The target was a bacterial protein containing a thiamine-binding protein domain, and the sequence used may cover just one domain. Its binding site spanned the face of a helix and the neighbouring strands.

Target sequence: MSIIVSTHYHVSGVKNDNDVRKALQALYDIFASGGLGQATFEITDHEYARLVVKHKDDVIPSVPAMNEALAKAGNYEIVQ

The starting point was a 75-residue minibinder: SDEEYADPDPRFRNLRPSEVQVFVERDPKYGDWVRIEIDAASLAPGKRVFLMDPSRAGGLAFLRRLKLASLLPPD

Predicted structure:
């Protein structure tokens, strides 16, 4: 029995739909090796976009791996 | 599996078709990606949510659970 949970991050640099496309494509490049299943961005009036990552509860998302992928895609960084 | 991740956030359960746009984007590595844009004024002022699934099948599964499968452009 597996439980799907969500972990949330704030991400600098993601301001529009083109940024979201580039950032999500970069994150999906690592998802198979990282055990992550789905990601979305929420853009609001807040300074940082919110990244929501769905994953199984026995998997810990790797912030360093995600930041490495994001940095290759653009000036995107998980800030917390 | 893709179906385990397709369950929608409860916030999205009552979205109207007018609040959602669905695009298919070709990607050299992944083929067709489904991009779902939610203008979620009904959820919170100023919130826009983007979801991308790396396949038509994954995107369709998600949209079916929202009763919005008709928004997926034909192949």
């Amino acid at each position: 029995m597996s439980i799907i949970v969500s972990t949330h991050y704030h991400v600098s640099g993601v301001k529009n739909d083109n940024d979201v496309r580039k950032a999500l494509q970069a994150l999906y490049d690592i998802f198979a090796s990282g055990g992550l299943g789905q990601a979305t961005f929420e853009i609001t009036d807040h300074e940082y976009a919110r990244l929501v990552v769905k994953h199984k509860d026995d998997v810990i998302p790797s912030v360093p791996a995600m930041n490495e992928a994001l940095a290759k895609a653009g000036n995107y960084e998980i800030v917390q | 599996s893709d179906e385990e991740y397709a369950d929608p956030d409860p916030r999205f359960r009552n979205l109207r078709p007018s609040e959602v746009q669905v695009f298919v984007e070709r990607d050299p590595k992944y083929g067709d990606w489904v991009r779902i844009e939610i203008d979620a004024a009904s959820l919170a002022p100023g919130k826009r949510v983007f979801l991308m699934d790396p396949s038509r099948a994954g995107g369709l599964a998600f949209l079916r659970r929202l009763k919005l499968a008709s928004l997926l452009p034909p192949d």

All structures and binding effects here were computed, not measured, and may be mistaken. Every swap was made in the binder, and each design was compared with the parent sequence, meaning the best one so far.

## Design 1

We began with W to T at position 33, R to M at 48 and V to K at 49. The tryptophan had rested on target helix residues L24, Q25 and Y28. On the binder's third strand, the arginine had paired its backbone with target I43, and the valine had touched target E42.

The modelled interaction got weaker, with no reliable placement of the binder. Lost helix packing may have contributed, but the swaps could not be separated.

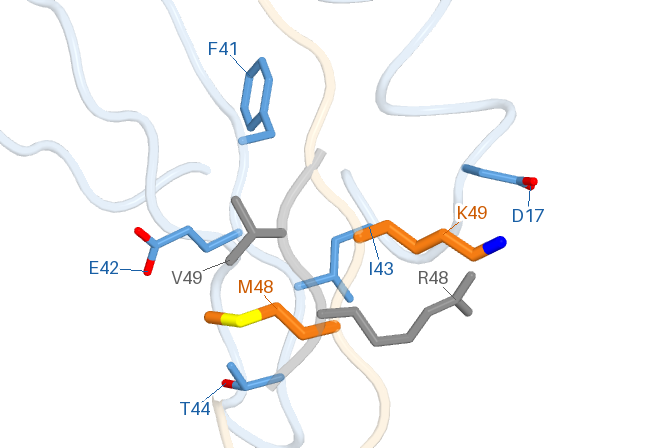
V to K at 49 and R to M at 48 near target D17, E42 and I43, with old side chains gray, new ones orange and target residues blue. Dashes in these pictures mark polar contacts in a single prediction; only those that persist from model to model count as bonds in the text.

## Design 2

Next came W to I at position 33 alone, replacing that same second-strand ring against the target helix.

Predicted binding hardly moved, and the parent sequence stayed. Isoleucine reached only target Y28, but new contacts elsewhere, including a backbone hydrogen bond from binder M52 to target A39, perhaps compensated.

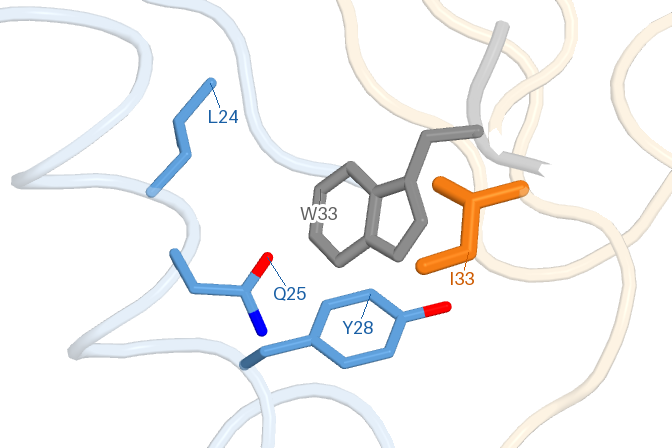
W to I at 33, beside target L24, Q25 and Y28.

## Design 3

This design combined E to Y at position 4, W to S at 33 and L to S at 51. The old residues had touched the target at I4, the helix and T40, respectively.

By the model, it was far less likely to bind, and its position was uncertain. Small, polar serines plausibly removed too much nonpolar surface, though the tyrosine could also have mattered.

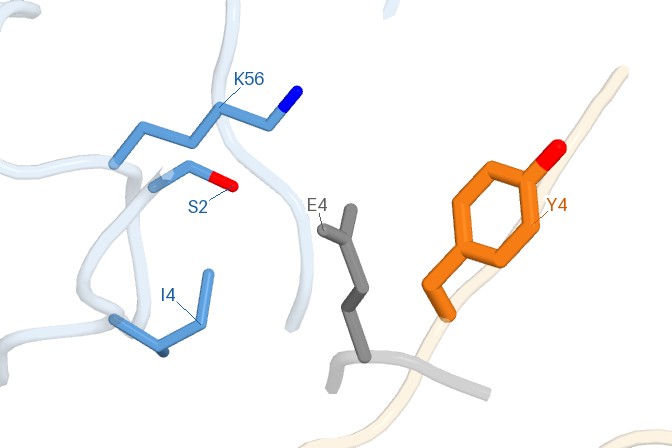
E to Y at 4, overlaid on the parent pose near target S2, I4 and K56.

## Design 4

In a binder loop, we had D to E at position 7. The aspartate had made a backbone hydrogen bond with target K54.

The modelled interaction got much stronger, and this became the parent sequence. The glutamate only grazed target K54, but the binder shifted, bringing its D27 and Y30 into new contacts with target Y28. That shift may have mattered; the local contacts did not explain the gain.

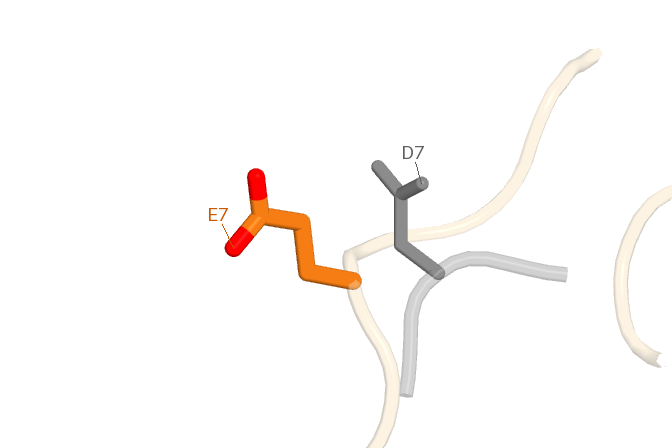
D to E at 7, with no target residue near enough to draw.

## Design 5

Here the swaps were E to R at position 37, K to E at 47 and M to R at 52. The glutamate had formed a salt bridge with target R21, and the lysine had brushed target I43. The methionine had nestled against target L24, Y28 and F31.

Predicted binding fell sharply, leaving no dependable pose. Putting a charge into the methionine's greasy patch was a plausible cause, but so were the charge reversals.

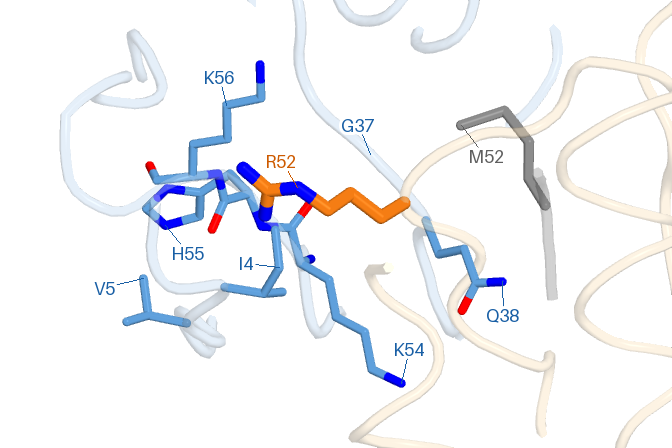
M to R at 52, overlaid on the parent pose, with target I4, G37, Q38 and K54.

## Design 6

Then came Y to R at position 30, on the second strand, where tyrosine had lain against target Y28, D29, A32 and S33.

The model found binding about as likely as before, so the swap was not kept. Arginine made a salt bridge with target D29 but gave up target A32 and S33, apparently an even trade.

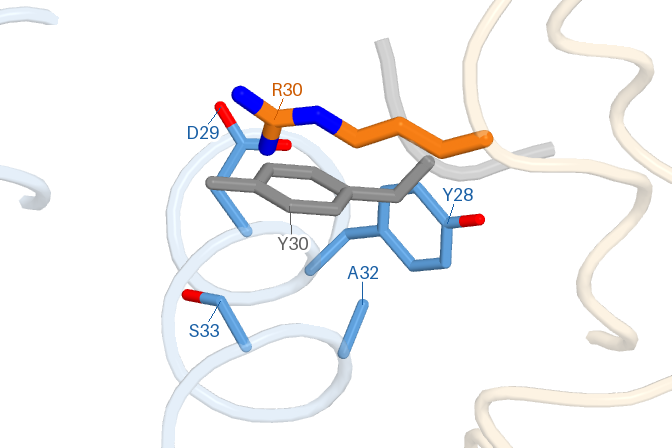
Y to R at 30, beside target Y28, D29, A32 and S33.

## Design 7

This one carried A to E at position 6, D to A at 27 and R to A at 35. The alanine had no consistent partner. The aspartate had touched target Y28 and the arginine target R21 and L24, each near a like charge.

The modelled interaction became much weaker, and no convincing complex emerged. Perhaps the lost packing outweighed any relief from repulsion, though no swap was tested alone.

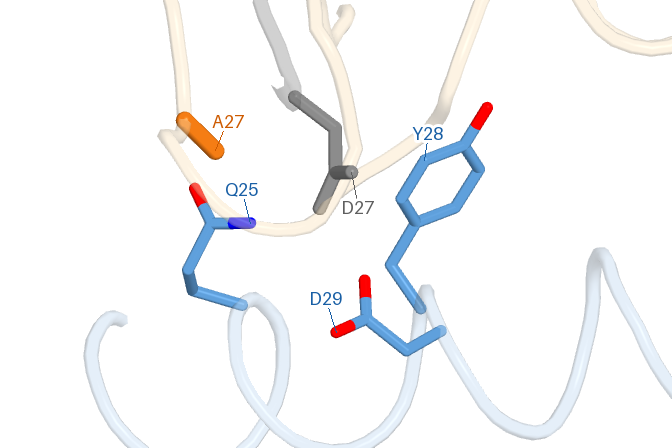
D to A at 27, overlaid on the parent pose near target Q25, Y28 and D29.

## Design 8

Y to R at position 30 returned, alongside D to H at 32 and D to Y at 53. The tyrosine had covered the end of the target helix, binder D32 had skimmed target Y28, and binder D53 had hydrogen-bonded to target Q38.

By the model, this design was more likely to bind, and all three swaps were carried forward. Arginine lay against target Y28 and D29, histidine stayed peripheral, and the new tyrosine leaned on target Q38. Binder W33 also gained a hydrogen bond to target Q25. Since the arginine alone had been neutral, the gain probably needed one or both companions.

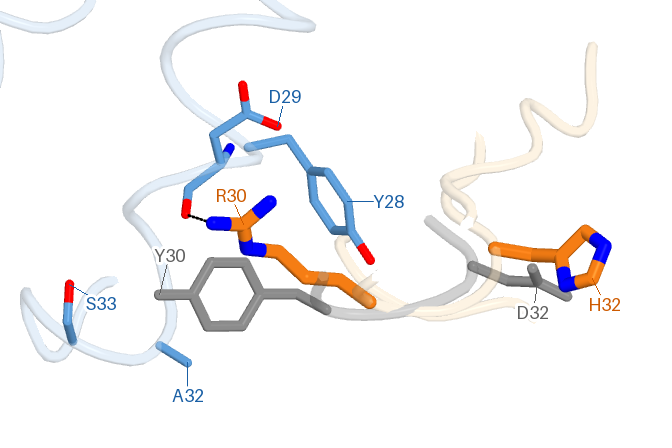
Y to R at 30 and D to H at 32, near target Y28, D29, A32 and S33.

## Design 9

Next were D to P at position 27, F to H at 50 and Y to L at 53. The aspartate had hydrogen-bonded to target Q25, the phenylalanine had sat against target D17, V20 and I43, and the tyrosine against target Q38.

The result was a much weaker modelled interaction. Histidine gained a hydrogen bond to target D17 but lost target I43, proline lost the bond to target Q25, and leucine still met target Q38. A polar ring among nonpolar neighbours, or proline within a strand, could have been responsible.

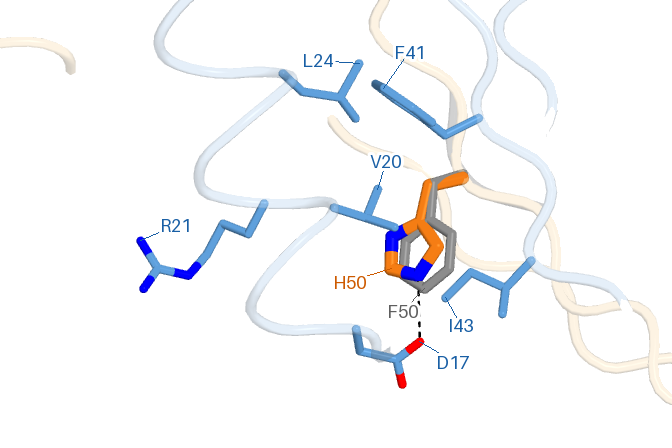
F to H at 50, among target D17, V20, F41 and I43.

## Design 10

V to N at position 49 changed a third-strand residue that had touched target E42.

The modelled interaction held steady, and valine was retained. Asparagine made the same contact, suggesting some tolerance for polarity here.

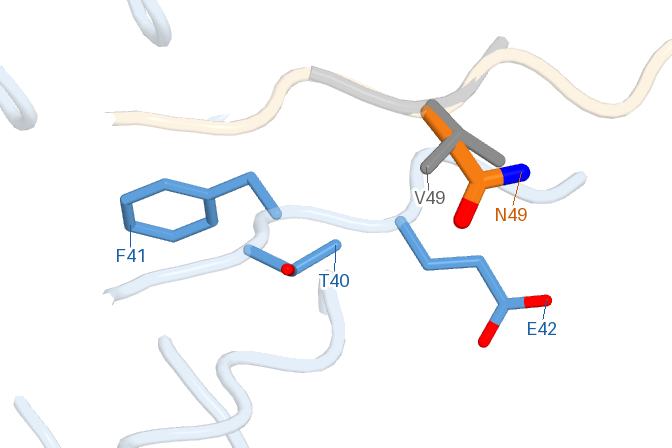
V to N at 49, beside target T40, F41 and E42.

## Design 11

This design brought R to Y at position 11, R to P at 35 and F to Q at 50. Binder R11 had formed a salt bridge with target E42, binder R35 had met target R21 and L24, and the phenylalanine had covered target V20 and I43.

Binding became far less likely in the model, which could not place the binder confidently. The removed charge, a strand proline and the missing ring were all possible causes.

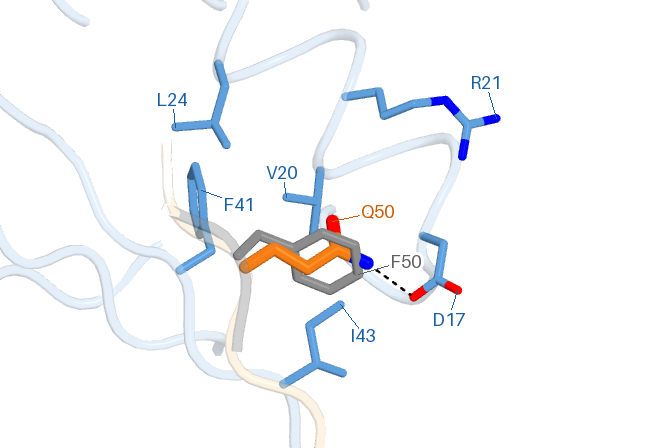
F to Q at 50, with target D17, V20, F41 and I43.

## Design 12

Loop swaps followed: E to D at position 7, F to Y at 12 and A to P at 44. Only the glutamate had a steady contact, a backbone hydrogen bond with target K54.

Predicted binding was essentially unchanged, and the parent sequence stood. Aspartate kept that bond, while the others still lacked steady partners. Undoing the earlier swap at no evident cost suggested that glutamate was not essential in this setting.

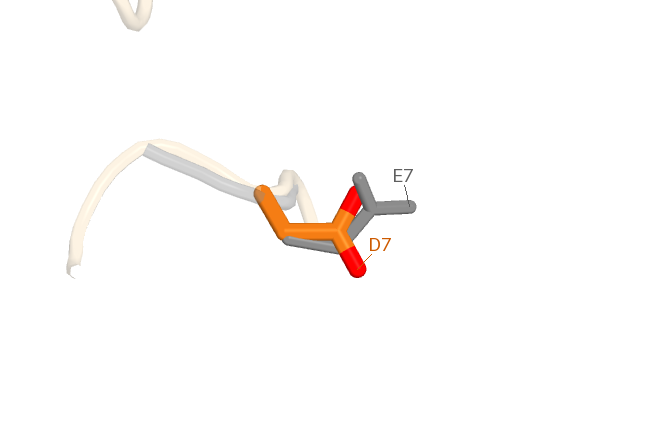
E to D at 7, with no target residue within drawing range.

## Design 13

Y to E at position 5 replaced a loop ring lying among target I4, G37, Q38, K54 and H55.

The modelled interaction weakened greatly. Glutamate found no lasting contact, and binder E7 lost its bond to target K54. Despite the nearby lysine, this patch seemed to favor a broad ring over a negative charge.

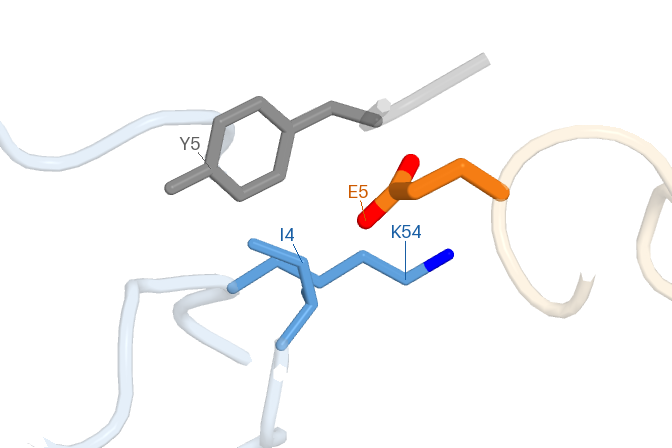
Y to E at 5 near target I4 and K54, with the old binder overlaid on the new pose.

## Design 14

Just past the third strand came P to F at position 54. Proline had fitted against target Y28 and G37.

The model rated this design much less likely to bind. Phenylalanine met target Q38 instead, and binder D27 lost its packing against target Y28. The spot probably suited proline's compact shape or rigid backbone.

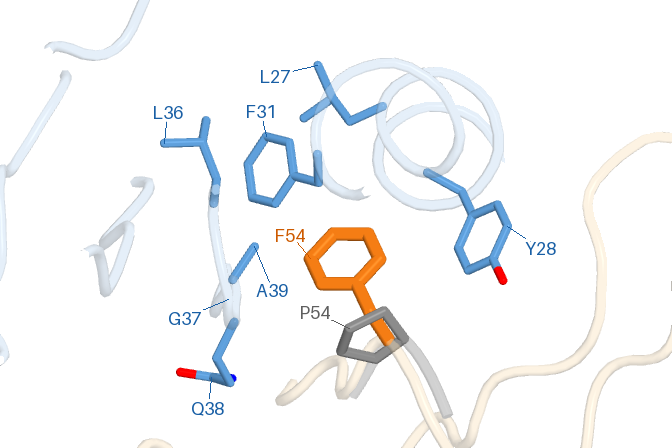
P to F at 54, near target Y28, F31, G37 and Q38.

## Design 15

E to K at position 37 reversed a second-strand charge that had paired with target R21.

The modelled interaction got stronger, and the lysine joined the parent sequence. It formed a salt bridge with target D17, while binder E4 gained one with target K56. Switching partners apparently suited this position, hinting that positive charge here was not itself the trouble in design 5.

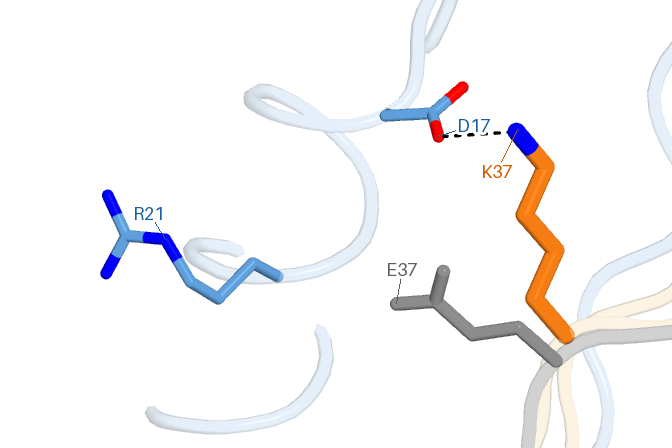
E to K at 37, with target D17 and R21.

## Design 16

With R to H at position 30, we replaced an arginine that had touched target Y28 and formed a salt bridge with target D29.

No real change in predicted binding followed, so arginine stayed. Histidine kept the packing and hydrogen-bonded to target D29, suggesting that the salt bridge was dispensable.

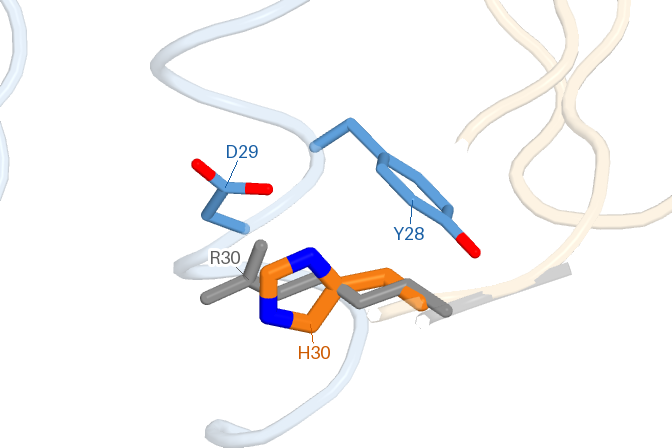
R to H at 30, beside target Y28 and D29.

## Design 17

L to F at position 51 enlarged a third-strand residue in faint contact with target Q38, A39 and T40.

By the model, binding was about equally likely, and leucine remained. The ring settled on target T40, seemingly adding little.

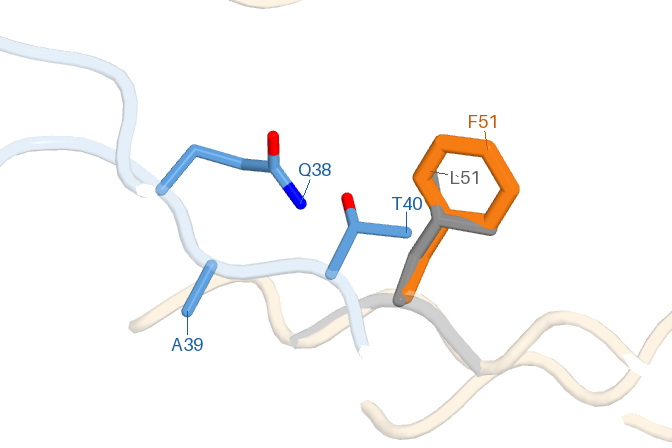
L to F at 51, beside target Q38, A39 and T40.

## What the predictions favored

The best overall was design 15, far more likely to bind than the start, by the model. It carried D to E at position 7, Y to R at 30, D to H at 32, E to K at 37 and D to Y at 53.

Final sequence: SDEEYAEPDPRFRNLRPSEVQVFVERDPKRGHWVRIKIDAASLAPGKRVFLMYPSRAGGLAFLRRLKLASLLPPD

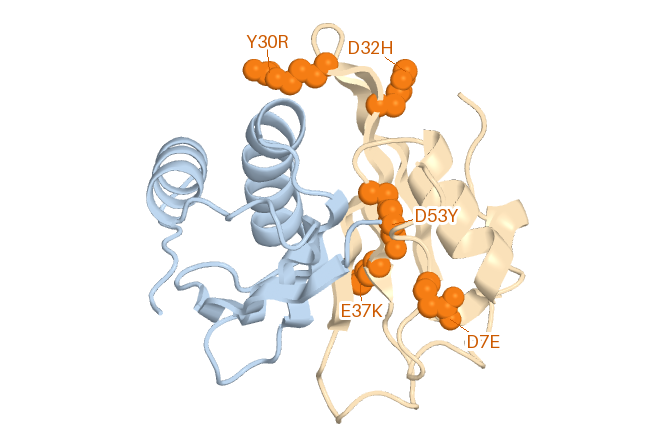
The final complex, with the target pale blue, the binder pale orange and side chains changed from the start as orange spheres.

The predictions favored a binder strand pairing its backbone at positions 48, 50 and 52 with target I43, F41 and A39. Nonpolar side chains at binder positions 33, 50 and 52 covered the target helix, although isoleucine could replace tryptophan at 33, and the other two were never changed alone.

Single swaps gave the clearest preferences in the binder: tyrosine over glutamate at 5, compact proline over phenylalanine at 54, and lysine at 37 facing target D17. Glutamate at 7 helped greatly in one setting but seemed optional later, while positions 30, 49 and 51 tolerated alternatives. With less certainty, because the swaps came in groups, the predictions argued against making the nonpolar contacts polar, putting prolines into strands, or stripping the packing from binder positions 27 and 35.